Refining a minibinder against a bacterial sigma factor

The target was a sigma-70 family RNA polymerase sigma factor from Bacillales.

Target sequence: MDLSQPRSENSNVLDTAELWLEDLMNEYGNALVNLVFTYVKDWGKAQEIVQDVFVTCYDHYENHKQITSYKAWVYRIAINRAKDATRTAWFRRVLVLNNFFSHIQSKQPSPEKLYENHESQSKLVQAVLSLPLKYREVVLLYYYEELSIKEISNVLNKNQNTIKSRLMRARESLRMILEGSDLNG

Starting binder sequence: MRKYFEKLPEEDQEVFKFLLKKFMESLGYKNYTFDELINIVEKEKDGLYEPKFMFLYKNYKFYESL

A model of the two together, with the target as the first chain:
């Protein structure tokens, strides 16, 4: 460190960065766990990935002033980390096992679904999670995370017309899946 | 979570309360008031109660919009 970096800079950076990170974690932590869960389909793994997201945020504190939207920035990091996790041998094994068990059970809904009306909403969750990733992402960001089209465009680095088109197609696909079920009424 | 709930229309508040009660009963929390349940959810960190419940509630809202 040279003479151009006074003592106050180092002190302020450490205290300010920790407080800044704590604010991000309090504001976005739970939302990011939900988002990452839809990629890795495992709550514990989602929590681990979100912790890694915030470590990444901390490492980038000195560049944070260049960020026009902290929400978009943090979500982009989380999505990239979640996608990386889906390329691991662990996830391939989980996906294969889940697909295998779904096939065995696919001809009979769970007993709980036969007896309760809220099971139609559980069918929606399963339908959303079964969507191709590009449609699943926009549904989750728009309806579950309540991002604007502009924010989603920034997070996914896609133009707004692409986001709107994907949302429309996803809604159509979900309606068809739910209407093909007697539980949708 | 409590502030989110307080901003909801009254109709949605009733649905929110019902869903939280059912969610927490599935975790073994029976005979609790809504205030007690929301406090438990907000303070619990390792069980992921708040993100899991908020996901359930947002799914209900999305289902309504279809």
């Amino acid at each position: 460190m040279d003479l151009s970096q006074p003592r106050s800079e180092n002190s302020n950076v450490l205290d300010t960065a920790e407080l800044w990170l704590e604010d991000l974690m309090n504001e976005y932590g739970n939302a990011l766990v939900n988002l990452v869960f839809t990629y890795v389909k495992d709550w514990g793994k989602a929590q681990e990935i979100v912790q890694d997201v915030f470590v990444t945020c901390y490492d980038h504190y000195e560049n944070h002033k260049q960020i026009t939207s902290y929400k978009a920035w943090v979500y982009r990091i989380a999505i990239n980390r979640a996608k990386d996790a889906t390329r691991t041998a662990w996830f391939r094994r989980v996906l294969v096992l889940n697909n295998f068990f779904s096939h065995i059970q696919s001809k009979q809904p769970s007993p709980e679904k036969l007896y309760e009306n809220h099971e139609s909403q559980s069918k929606l969750v399963q339908a959303v999670l079964s969507l191709p990733l590009k449609y699943r992402e926009v549904v989750l960001l728009y309806y579950y995370e309540e991002l604007s089209i502009k924010e989603i465009s920034n997070v996914l680095n896609k133009n707004q017309n692409t986001i709107k088109s994907r949302l429309m197609r996803a809604r159509e696909s979900l309606r068809m899946i739910l209407e093909g079920s007697d539980l949708n009424g | 979570m409590r502030k989110y709930f307080e901003k909801l229309p009254e109709e949605d508040q009733e649905v929110f309360k019902f869903l939280l009660k059912k969610f927490m009963e599935s975790l073994g929390y029976k005979n609790y008031t809504f205030d007690e349940l929301i406090n438990i959810v907000e303070k619990e960190k390792d069980g992921l109660y708040e993100p899991k419940f908020m996901f359930l509630y947002k799914n209900y809202k999305f289902y309504e919009s279809l």

Every structure here was computed, and every verdict on binding came from a predicted interface score, not a measurement.

We began by changing the binder's asparagine 31 to glycine, in a loop with no steady hold on the target. The modelled interface improved, and this became the incumbent, the design to beat. Gly31 made no steady contact either, so contacts did not explain the gain; glycine may simply have suited the loop's bend.

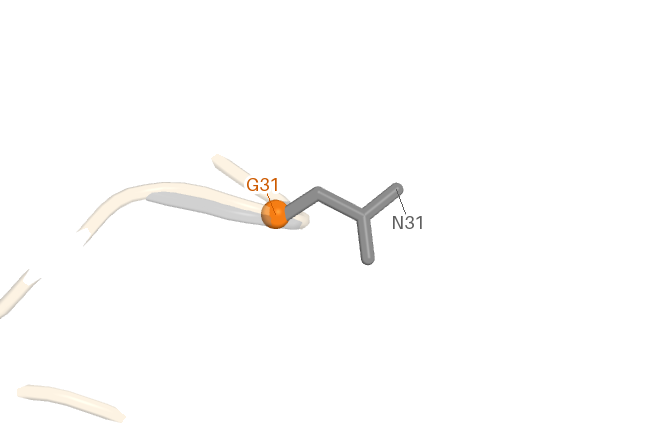
Asparagine 31 to glycine, with no target residue near enough to draw; close-ups show old side chains gray, new ones orange and target residues blue. Each close-up shows one of several predicted models, with close polar atoms joined by dashes; a bond that most other predictions lack is treated as absent in the text.

Step two changed glutamate 11 to proline, proline 51 to alanine, phenylalanine 55 to tyrosine and phenylalanine 62 to glycine. Glu11 had no steady contact, but on the target Pro51 met Asn30, Val33 and Asn34, Phe55 met Asn34, Thr38, Leu97, Val125 and Tyr144, and Phe62 occupied a hydrophobic patch of Leu124, Val128, Val139, Tyr143, Tyr144 and Leu174. The variant ranked far worse. It could not be placed reliably, perhaps because glycine left that patch empty, though any replacement could have contributed.

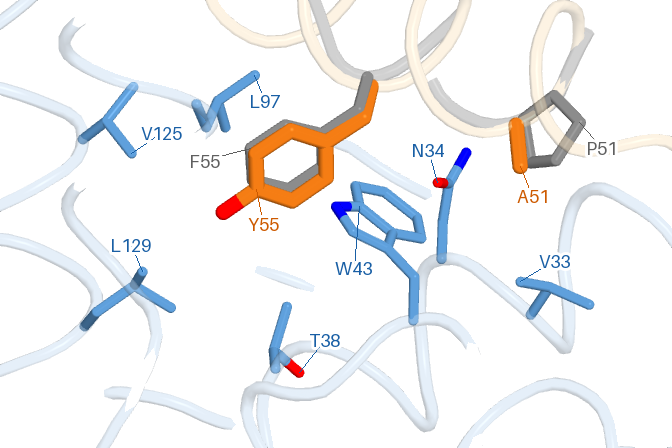
Phenylalanine 55 to tyrosine and proline 51 to alanine, overlaid on the earlier pose near target Val33, Asn34, Trp43 and Val125.

Step three changed only phenylalanine 62 to glutamine, in that same patch. By the model, this binder was far less likely to bind. No dependable pose emerged, probably because a polar amide was a poor substitute for a ring among nonpolar side chains.

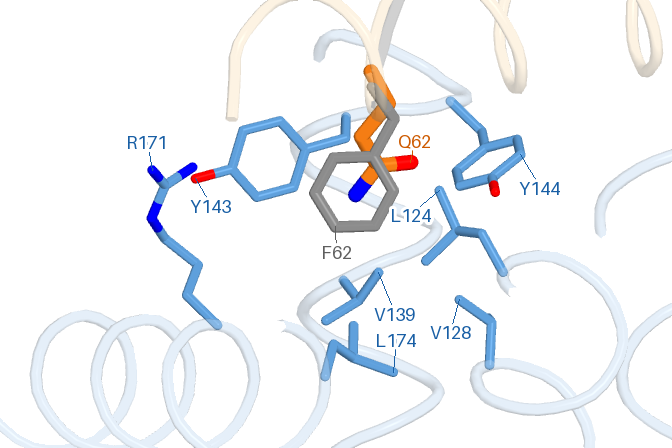
Phenylalanine 62 to glutamine, overlaid on the earlier pose among target Val139, Tyr143, Tyr144 and Leu174.

Next came serine 26 to leucine, asparagine 59 to tryptophan and phenylalanine 62 to tryptophan. Ser26 had no steady partner, Phe62 held its patch, and Asn59 touched the target's Val125 while hydrogen bonding to Tyr144 and the Gln121 backbone. The combination was predicted to be strongly deleterious. The pose became uncertain; two bulky rings on one helix face may have been too much to accommodate.

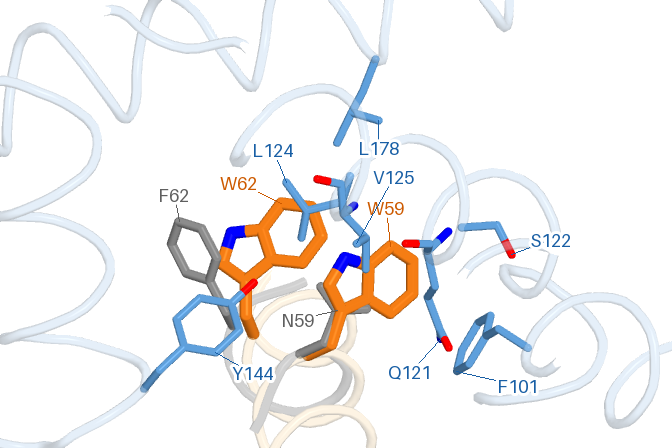
Tryptophans replacing Phe62 and Asn59, overlaid on the earlier pose near target Gln121, Leu124, Val125 and Tyr144.

In step five we changed lysine 22 to glutamate, asparagine 59 to threonine and tyrosine 63 to isoleucine. Lys22 rested against the target's Gln108, Asn59 bridged Gln121 and Tyr144, and Tyr63 spread across Asn117, Ser120, Gln121, Leu124 and Leu178. The result was superior by the score and became the incumbent.

The binder shifted, and Glu22 made a backbone hydrogen bond with the target's His118. Thr59 kept the bond to target Tyr144 while touching Leu124 and Val125, and Ile63 met target Leu124 and Leu178. Elsewhere, binder Phe55 reached target Leu140, while binder Lys58 lost its salt bridge to target Glu146. Compact, branched side chains plausibly seated the helix better, but no replacement could take sole credit.

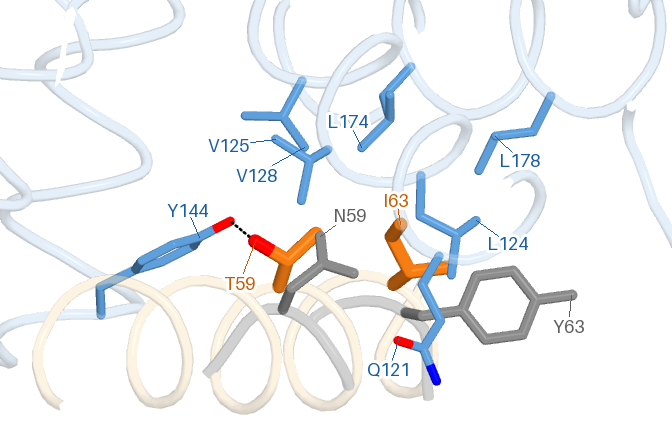
Asparagine 59 to threonine and tyrosine 63 to isoleucine, beside target Leu124, Val125, Tyr144 and Leu178.

Step six changed phenylalanine 23 to tyrosine, phenylalanine 55 to methionine and phenylalanine 62 to tyrosine. Phe23 only grazed the target's His118. Phe55 now lay among target Asn34, Phe37, Thr38, Trp43, Val125, Leu140 and Tyr144, and Phe62 among Val139, Tyr143, Tyr144, Arg171 and Leu174. The modelled interface deteriorated sharply, leaving no trustworthy pose. A buried hydroxyl at 62 was one possible cause, and a flexible chain at 55 another.

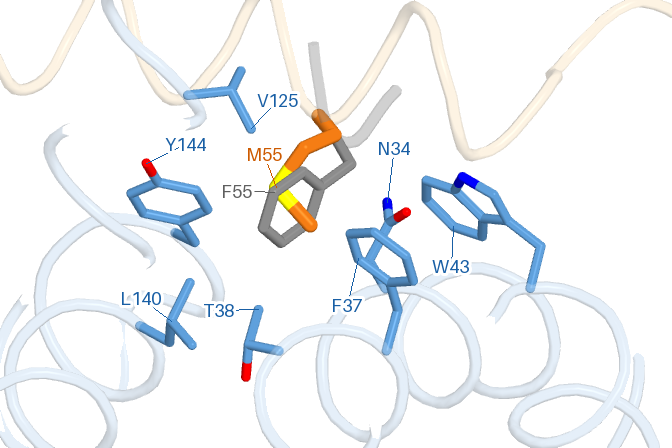
Phenylalanine 55 to methionine, near target Phe37, Trp43, Val125 and Tyr144.

We then tried glutamate 22 to tyrosine, phenylalanine 55 to leucine, leucine 56 to phenylalanine and phenylalanine 62 to methionine. Glu22 contacted the target's His118, Leu56 leaned on its Gln121, and both phenylalanines sat in their hydrophobic sites. This ranked far worse. The model could not settle on an arrangement; losing the ring at 62 was a suspect, but the replacements could not be separated.

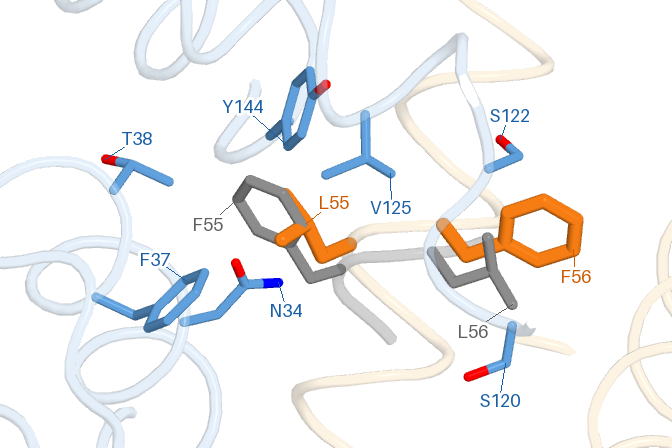
Phenylalanine 55 to leucine and leucine 56 to phenylalanine, near target Phe37, Ser122, Val125 and Tyr144.

Step eight combined glutamate 22 to glutamine, serine 26 to threonine, lysine 52 to arginine and threonine 59 to arginine. On the target, Glu22 met His118, Ser26 brushed it, Lys52 lay along Trp43, and Thr59 fitted against Leu124, Val125 and Tyr144. The variant was markedly inferior by the score. Its placement was unreliable, and the least conservative replacement, a long charged arginine in threonine's small site, seemed the likeliest cause.

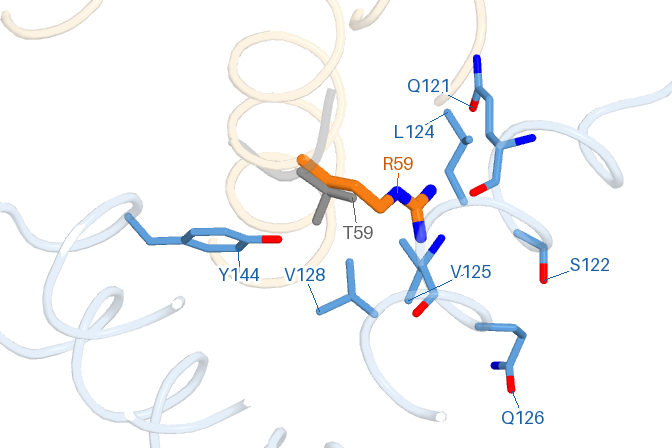
Threonine 59 to arginine, overlaid on the earlier pose near target Leu124, Val125 and Tyr144.

Step nine changed leucine 56 to glutamate, where the leucine had leaned on the target's Gln121. This was predicted to be beneficial, giving a new incumbent. Glu56 hydrogen bonded to both the backbone and side chain of target Ser122 and touched Val125, although binder Glu50 lost contact with target Asn30. A carboxylate can accept hydrogen bonds that leucine cannot, which probably suited this polar loop.

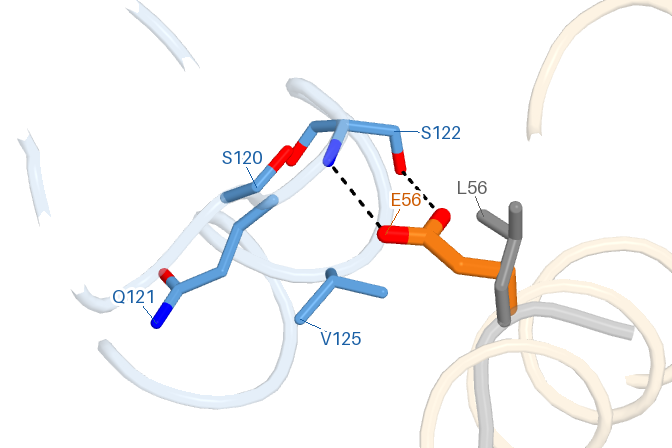
Leucine 56 to glutamate, beside target Ser120, Gln121, Ser122 and Val125.

Step ten changed glutamate 50 to arginine, phenylalanine 55 to isoleucine, threonine 59 to methionine and serine 65 to alanine. Glu50 skimmed the target's Asn30, Phe55 and Thr59 both touched its Val125 and Tyr144, and Ser65 hydrogen bonded to its Arg171. Binding became far less likely, by the model, and no clear pose remained. Removing the hydroxyls at 59 and 65 may have cost useful hydrogen bonds.

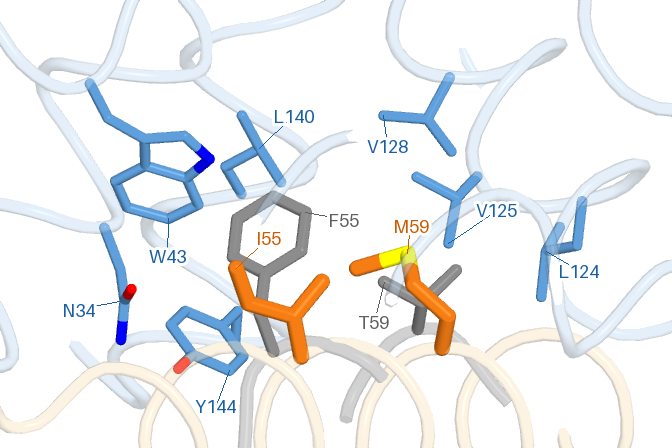
Phenylalanine 55 to isoleucine and threonine 59 to methionine, near target Trp43, Leu124, Val125 and Tyr144.

After that came leucine 27 to valine, leucine 48 to serine and threonine 59 to arginine. Leu27 had no steady contact, Leu48 covered the target's Trp43 and Gln47, and Thr59 still bonded to its Tyr144. The design ranked much worse. Again a variant bearing Arg59 could not be placed with confidence, though serine at 48 may also have uncovered the target's tryptophan.

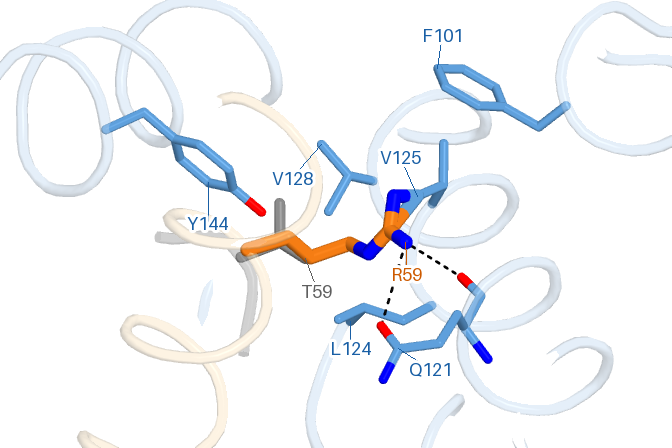
Threonine 59 to arginine, among target Gln121, Leu124, Val125 and Tyr144.

Step twelve returned threonine 59 to asparagine, on its own, in the site formed by target Leu124, Val125 and Tyr144. The modelled interface deteriorated greatly. Asn59 kept the hydrogen bond to target Tyr144 but lost Leu124 and Val125, and binder Glu56 let go of target Ser122. In this background, threonine's methyl group apparently supplied nonpolar contact and helped position the neighbouring helix turn.

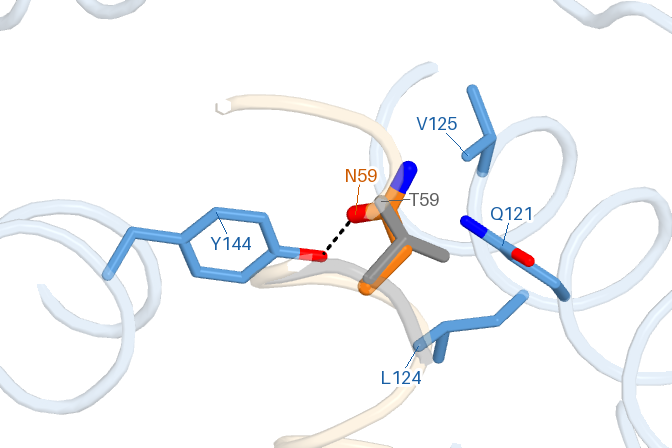
Threonine 59 to asparagine, with the old binder overlaid on the new pose near target Leu124, Val125 and Tyr144.

Step thirteen changed leucine 66 to tyrosine at the binder's tip, which rested on the target's Arg171 and Leu174. The prediction was strongly deleterious. Tyr66 kept those partners, reached target Arg175 and hydrogen bonded to the Arg171 backbone. However, binder Ser65 lost its backbone bond with Arg171, and Glu56 sat less closely against target Ser122. The larger ring may have made its contacts at its neighbours' expense.

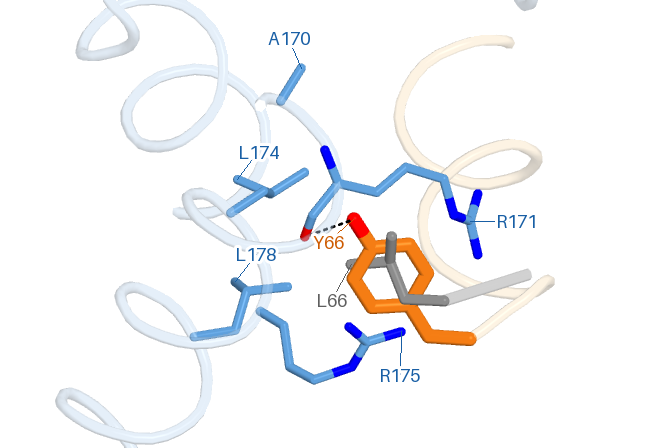
Leucine 66 to tyrosine, beside target Arg171, Leu174 and Arg175.

Step fourteen changed leucine 48 to phenylalanine, lysine 52 to arginine, glutamate 56 to glutamine and leucine 66 to alanine. Leu48 and Lys52 flanked the target's Trp43, Glu56 bonded to its Ser122, and Leu66 met its Arg171 and Leu174. By the score, the variant was far inferior. Phe48 and Arg52 still reached Trp43, but Gln56 lost Ser122, Ala66 hardly reached Arg171, and binder Ser65 lost a hydrogen bond to that arginine. The losses around 56 and 66 seemed the likelier explanation.

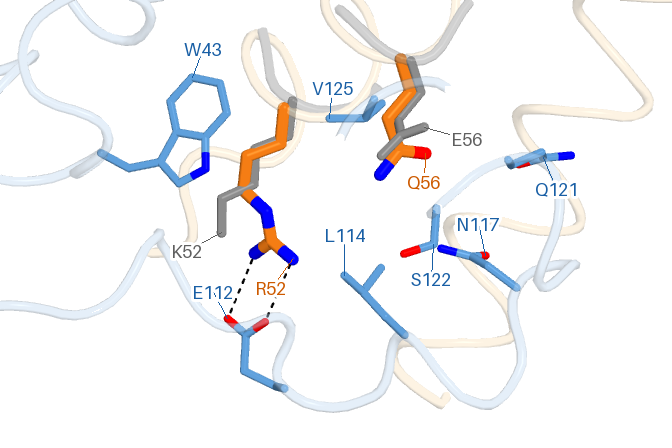
Glutamate 56 to glutamine and lysine 52 to arginine, near target Trp43, Ser122 and Val125.

We next changed lysine 52 to proline, phenylalanine 55 to methionine and leucine 66 to lysine. The original residues met the target at Trp43, the site around Phe37, and Arg171 and Leu174, respectively. The model judged binding much less likely and offered no credible pose. Proline could have distorted the helix, and lysine brought positive charge toward the target's arginines.

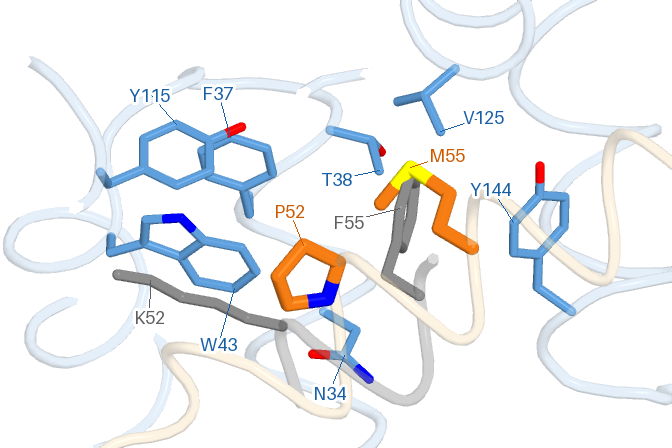
Phenylalanine 55 to methionine and lysine 52 to proline, near target Asn34, Phe37, Trp43 and Tyr144.

Step sixteen changed glutamate 56 to lysine, threonine 59 to asparagine, isoleucine 63 to lysine and glutamate 64 to lysine. On the target, Glu56 held Ser122, Thr59 met Leu124, Val125 and Tyr144, and Ile63 touched Leu124, Leu174 and Leu178; Glu64 had no steady partner. This ranked far worse, with the pose unresolved. Asn59 had already been costly alone, and lysines probably suited neither the serine loop nor the leucine cluster.

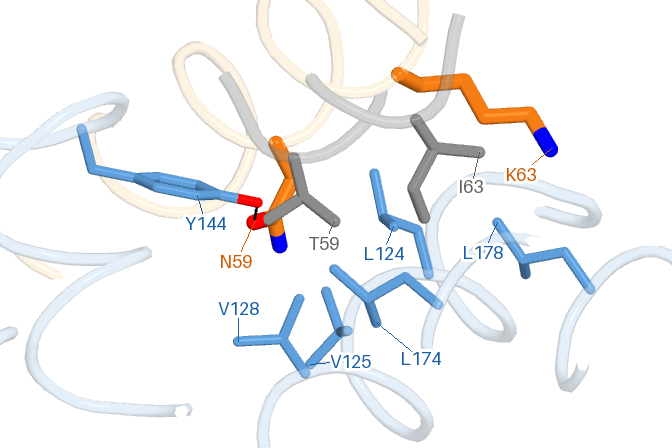
Threonine 59 to asparagine and isoleucine 63 to lysine, near target Leu124, Tyr144, Leu174 and Leu178.

Step seventeen changed glutamate 44 to aspartate, aspartate 46 to serine, phenylalanine 55 to leucine and tyrosine 60 to histidine. Glu44 had no steady contact, Asp46 made a backbone hydrogen bond with the target's Gln47, Phe55 filled the site around its Phe37, and Tyr60 grazed its Leu124. The modelled interface improved, and the variant became the incumbent.

Ser46 kept the backbone bond, while Asp44 and His60 had no steady partners. Leu55 retained target Asn34, Phe37, Trp43, Val125 and Tyr144, giving up Leu140. Binder Glu50 and Pro51 regained contact with target Asn30 and a bond to Asn34, respectively. The smaller leucine may have let this end settle closer, though its effect was not isolated. Its presence here suggested that other replacements lay behind the result of step seven.

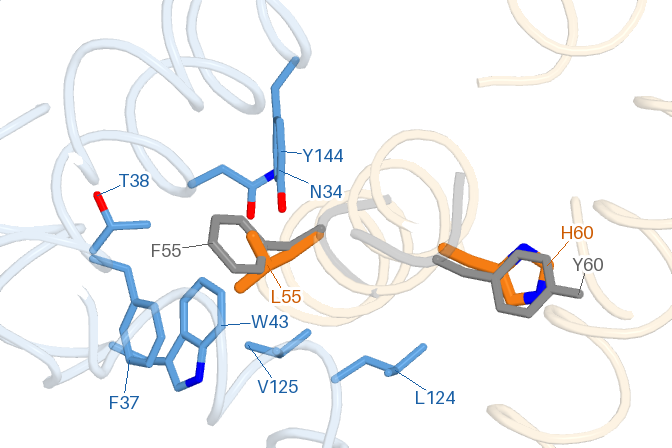
Phenylalanine 55 to leucine and tyrosine 60 to histidine, near target Phe37, Trp43, Leu124 and Tyr144.

That design was the best overall. It carried Glu22, Gly31, Asp44, Ser46, Leu55, Glu56, Thr59, His60 and Ile63, had a confidently predicted interface, and ranked far better than the start.

Final binder sequence: MRKYFEKLPEEDQEVFKFLLKEFMESLGYKGYTFDELINIVEKDKSGLYEPKFMLEYKTHKFIESL

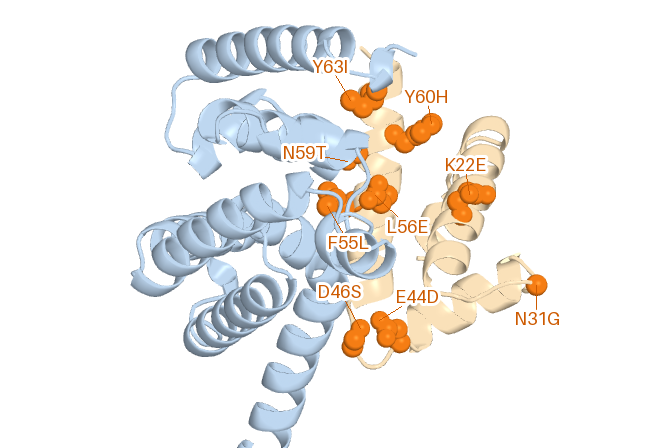
The final complex, with the target pale blue, the binder pale orange and side chains differing from the start as orange spheres.

For this target, the predictions favored an interface carried mainly by the binder's fourth helix. Its hydrophobic core wanted phenylalanine at 62, against target Val139, Tyr143, Tyr144 and Leu174, with leucine or phenylalanine at 55, isoleucine at 63 and leucine at the tip, 66. Position 59 was best served by threonine, small and able both to touch nonpolar side chains and to bond with target Tyr144. At the edges, the favored design paired binder Glu56 with target Ser122, Ser65 with Arg171 and Lys58 with Glu145, while binder Leu48, Pro51 and Lys52 surrounded target Trp43.

The predictions argued most directly against glutamine at 62, tyrosine at 66 and, with Glu56 in place, asparagine at 59. On weaker evidence from combined replacements, they also disfavored other substitutes for Phe62, long or bulky side chains at 59, proline at 52, and lysine at 56, 63 or 66.